Scientist: The target is ribosomal silencing factor RsfS: MSEDFDHRVTLFLRAVTAKKAQDVVALDVRGLTSIADCFILCHGTSSRQVSAIADHVERELRKRRIRPLSVEGASEGQWVLLDYGDVVVHVFFESTRRLYDLEGLWSDAPRLPLPAARRTRAPSRRRSAAPVEPLDGQ

The starting nanobody, numbered sequentially like the target, is: QVQLVETGGGLVQPGGSLKLSCAASGSTSGIFAMGWYRQAPGKQRELVATMVNDRPYISEDSVKGRFTISRDNAKNTVYLQMNSLKPEDTAVYYCNAPDLRLGGKQYWGQGTQVTVSS

All structures and binding changes here are computed, with none measured in a lab.

How does a candidate with P98→L, R101→V and G104→I in the binder's CDR3 alter the interaction?

Colleague: The predicted interaction is about the same, so the starting design remains the reference. L98 rests against target W79 and Y100, as proline does, and V101, like arginine, only grazes the target. I104 turns glycine's faint contact into packing against target W79, L81, H90 and L102. Binder Y37 gains a hydrogen bond, but R45, V52 and L100 lose some packing, which may offset the gains.

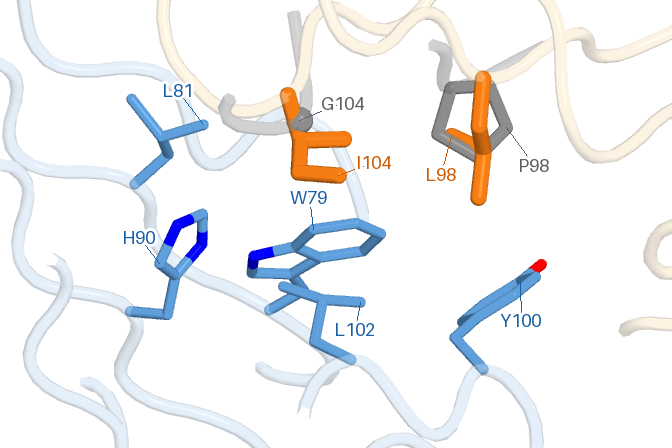
Binder G104→I and P98→L beside target W79, L81, H90 and Y100, with old side chains gray, new ones orange and target residues blue. Each close-up shows one of several predicted models, with close polar atoms joined by dashes; only those that persist from model to model count as bonds in the text.

Scientist: Would the nanobody bind better or worse after P98→I, L100→Y and L102→H?

Colleague: Better, by prediction, and this becomes the reference. I98 keeps proline's partners, while the binder's Y100 trades target W79 and L102 for W106, retaining L105. H102 still touches target I35, and adds packing on V88, a hydrogen bond to D83 and a backbone hydrogen bond to H90. That anchoring to the target's strands may help, though no substitution can be credited individually.

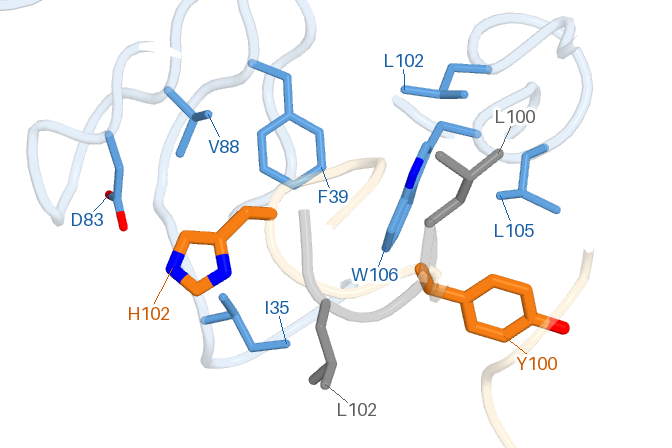
Binder L100→Y and L102→H near target I35, D83, V88, L105 and W106.

Scientist: How would binding shift with Y100→F and K105→F in the binder?

Colleague: It would likely weaken. The nanobody adopts a different pose, with F100 leaving the target's helical L105 and W106 for I35, F39, L81 and H90. F105 lies against target E72, W79 and L81, but cannot form lysine's salt bridge to E72. Either substitution could be responsible.

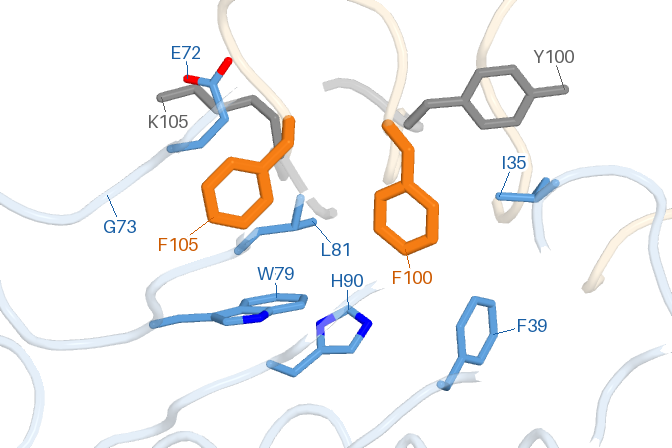
Binder Y100→F and K105→F near target I35, F39, E72 and W79, with the old binder laid onto the new pose.

Scientist: Do the binder substitutions Y57→L and Y100→E compromise recognition?

Colleague: Yes, predicted recognition suffers greatly, and no reliable pose emerges. In the reference, Y57 in CDR2 contacts target L99, and binder Y100 covers L105 and W106. Both aromatic rings go at once, so this candidate cannot separate their roles.

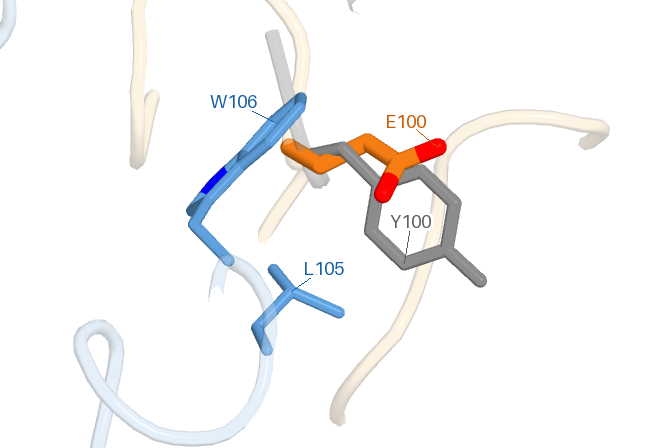
Binder Y100→E beside target L105 and W106.

Scientist: How does the binder's Y100→E alone alter the interaction?

Colleague: The predicted interaction is greatly diminished, again without a trustworthy pose, so glutamate suffices to do the damage. Target L105 and W106 offer a hydrophobic surface, where a carboxylate would presumably lose water without finding a compensating charge.

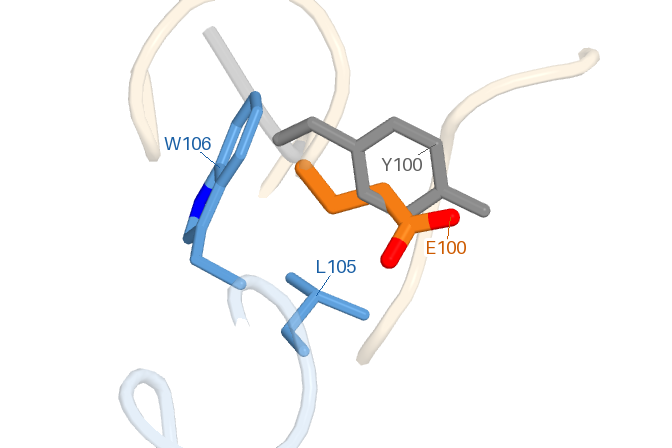
Binder Y100→E beside target L105 and W106, with the variant laid onto the reference pose.

Scientist: Would binding be better or worse after G103→P in CDR3?

Colleague: Worse, the prediction suggests. Glycine only brushes target F39, H90, L102 and W106, whereas proline packs against I35, F39 and H90. However, binder K105 loses its salt bridge to target E72. Proline's rigid backbone may keep the loop from settling properly.

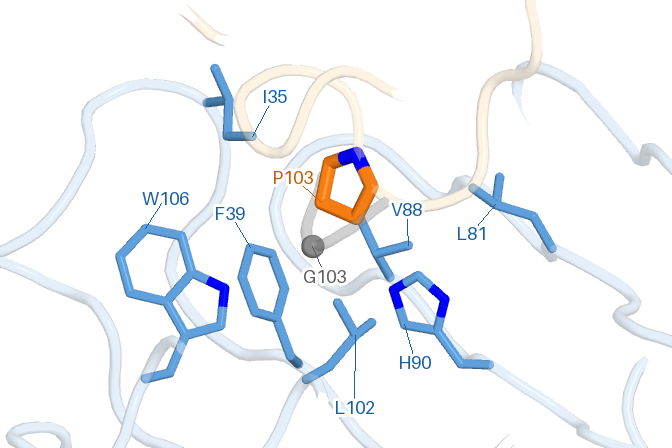
Binder G103→P near target I35, F39, H90 and W106.

Scientist: How would binding shift if the nanobody took on I98→L and G104→L?

Colleague: It would probably weaken. L98 meets the same target residues as isoleucine, W79 and Y100, while L104 presses on W79 and L81, which glycine scarcely reaches. The pose moves, and binder V52 loses target L99. Added bulk at 104 may be responsible, although isoleucine there is tolerated in the first candidate's different loop.

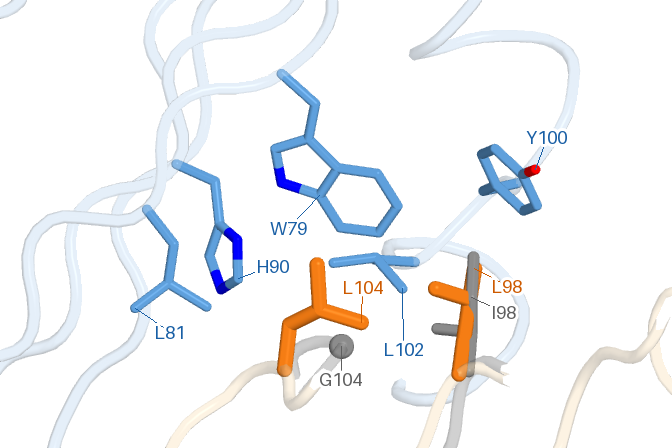
Binder G104→L and I98→L near target W79, L81 and Y100.

Scientist: Do Y100→V and H102→K in the binder compromise recognition?

Colleague: No, predicted recognition improves, making this the reference. V100 keeps target L105 but gives up W106, which now hydrogen-bonds to the backbone of binder G103. K102 exchanges target I35 for L81, retains V88 and the backbone bond to H90, and forms a salt bridge with D83. The smaller valine may make room for the loop, but the two effects are entangled.

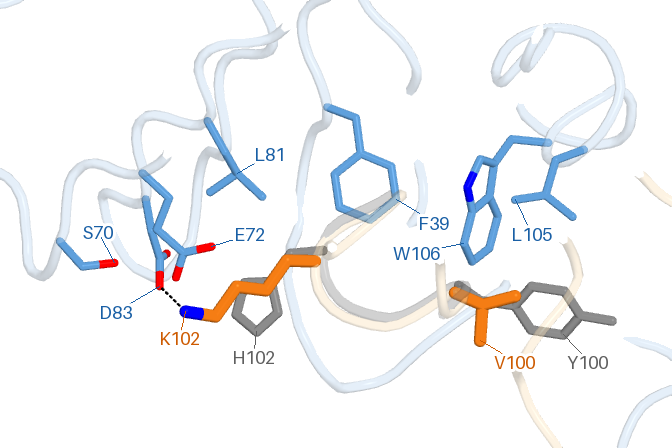
Binder H102→K and Y100→V near target L81, D83, L105 and W106.

Scientist: What do R55→G and Y57→F in CDR2, with G104→F in CDR3, do to the interaction?

Colleague: They diminish it sharply in the prediction, leaving no dependable pose. In the reference, R55 has no consistent partner, Y57 touches target L99, and G104 lies close to target W79, L81, H90 and L102. Phenylalanine could crowd that space, though the CDR2 substitutions may contribute.

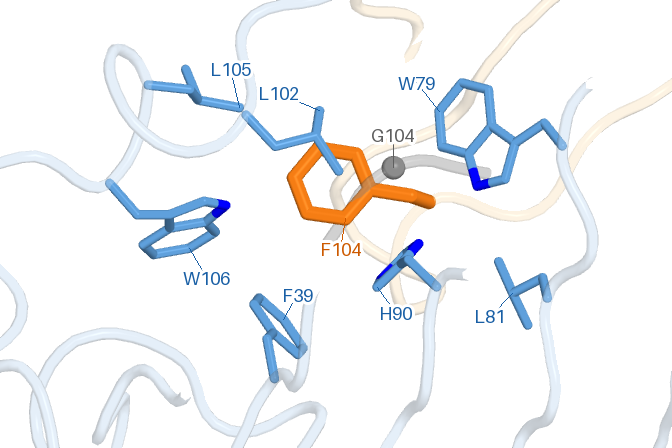
Binder G104→F near target W79, L81, H90 and L102.

Scientist: Would the nanobody bind better or worse after K102→L?

Colleague: Far better, as modelled, and this is the new reference. The salt bridge to target D83 disappears, but leucine keeps the packing on L81, D83 and V88 and the backbone bond to H90, and adds I35. Despite the aspartate, this pocket is largely hydrophobic, so filling it seems worth more than pairing charges.

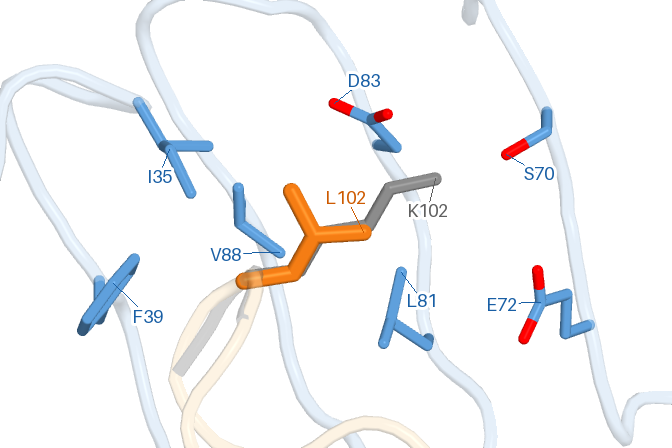
Binder K102→L among target I35, L81, D83 and V88.

Scientist: How would binding shift with the binder's L102→D?

Colleague: It would likely weaken a great deal. Aspartate abandons leucine's pocket contacts and backbone bond, just skimming target I35. The pose shifts, breaking binder R45's salt bridge to target E76 and G103's bond to W106. A negative charge probably suits neither the hydrophobic walls nor neighboring D83.

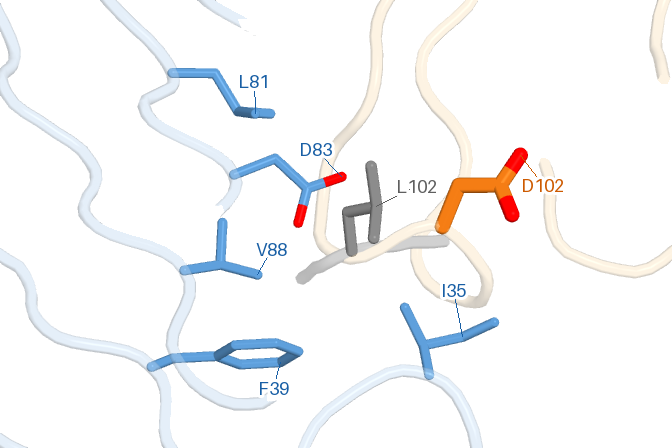
Binder L102→D near target I35, L81, D83 and V88.

Scientist: Do T50→Y in CDR2 and G103→D in CDR3 compromise recognition?

Colleague: Yes, severely, according to the prediction, which finds no convincing pose. T50 normally nestles against target L99 and Y100, where tyrosine may be too large. Aspartate adds charge and bulk where G103's backbone bonds to target W106. Either could explain the loss.

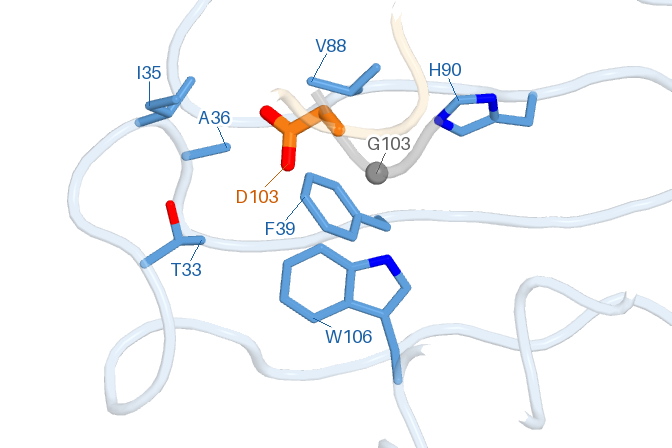
Binder G103→D near target I35, F39, H90 and W106, with the variant laid onto the reference pose.

Scientist: How do the binder substitutions F32→Y, N96→I and K105→N alter the interaction?

Colleague: The computed interaction is much diminished, and the pose is uncertain. F32 in CDR1 lies on target L102 and L105, which may disfavor an added hydroxyl. N96 hardly reaches target Y100, and asparagine at 105 cannot keep the salt bridge to target E72. The individual effects remain unresolved.

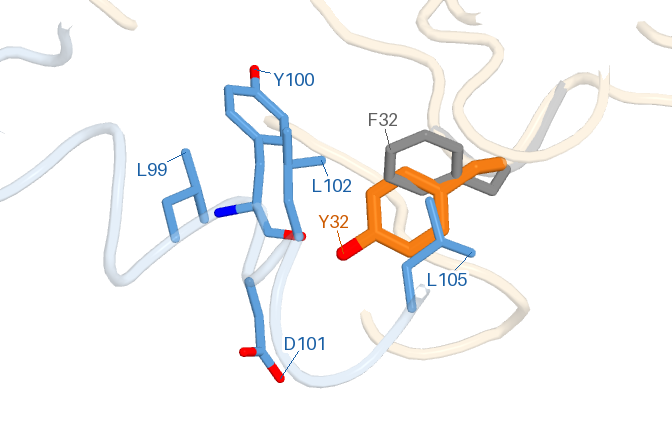
Binder F32→Y near target L102 and L105, with the variant laid onto the reference pose.

Scientist: Would binding be better or worse after I98→L and G104→Y in the nanobody?

Colleague: Much worse, by prediction. L98 retains target W79 and Y100. Unlike glycine, Y104 packs firmly on target F39, H90, L102 and W106, also hydrogen-bonding to W106. But the pose shifts, and binder L102 loses target I35, L81 and D83. The new contacts seem to come at the expense of a more valuable anchor.

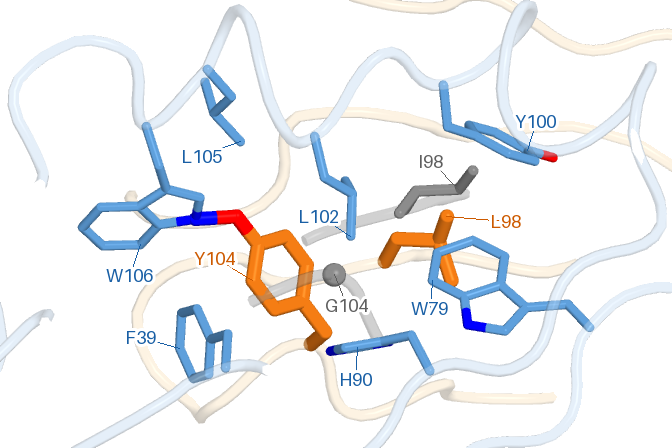
Binder G104→Y and I98→L near target F39, W79, H90 and W106.

Scientist: How would binding shift if the binder took on F32→G, I98→V and L102→I?

Colleague: It would probably weaken drastically, with no credible pose. G32 removes the ring lying on target L102 and L105, V98 shortens the side chain facing target W79 and Y100, and I102 changes the branching in the pocket by I35 and V88. Packing could suffer at any of these sites.

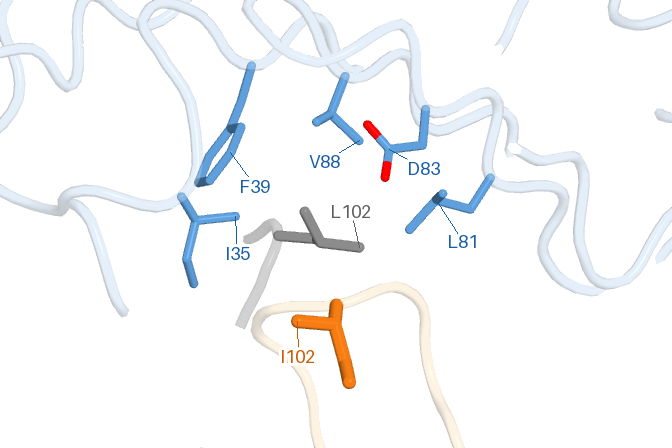
Binder L102→I near target I35, L81, D83 and V88.

Scientist: Which design comes out best overall?

Colleague: The K102→L candidate, with a confident modelled interface and far better predicted binding than the start. Position 102 is back to its original leucine, so the net substitutions are just P98→I and L100→V.

Its sequence is: QVQLVETGGGLVQPGGSLKLSCAASGSTSGIFAMGWYRQAPGKQRELVATMVNDRPYISEDSVKGRFTISRDNAKNTVYLQMNSLKPEDTAVYYCNAIDVRLGGKQYWGQGTQVTVSS

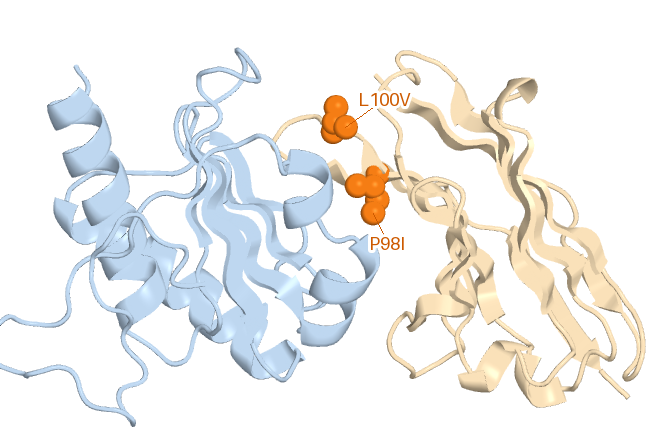
The final complex, with the target pale blue, the binder pale orange and side chains differing from the start as orange spheres.

Scientist: What does this target want from a binder?

Colleague: The predictions favor hydrophobic side chains that fit without displacing CDR3. The clearest case is leucine at binder position 102, packed among target I35, L81, D83 and V88, with its backbone bonded to H90. The best design also has I98 against target W79 and Y100, and a compact V100 against L105. Binder F32, A33, T50, V52 and Y57 cover the target's helical L99, Y100, L102 and L105, with Y37 hydrogen-bonding to its Y100. Binder R45 and K105 pair with target E76 and E72.

The predictions disfavor acidic residues at binder positions 100 and 102, and proline at 103. Glycine looks safest at both 103 and 104, although bulky residues at 104 appear only alongside other substitutions. Extra contacts seem a poor trade when they shift the pose and loosen existing anchors.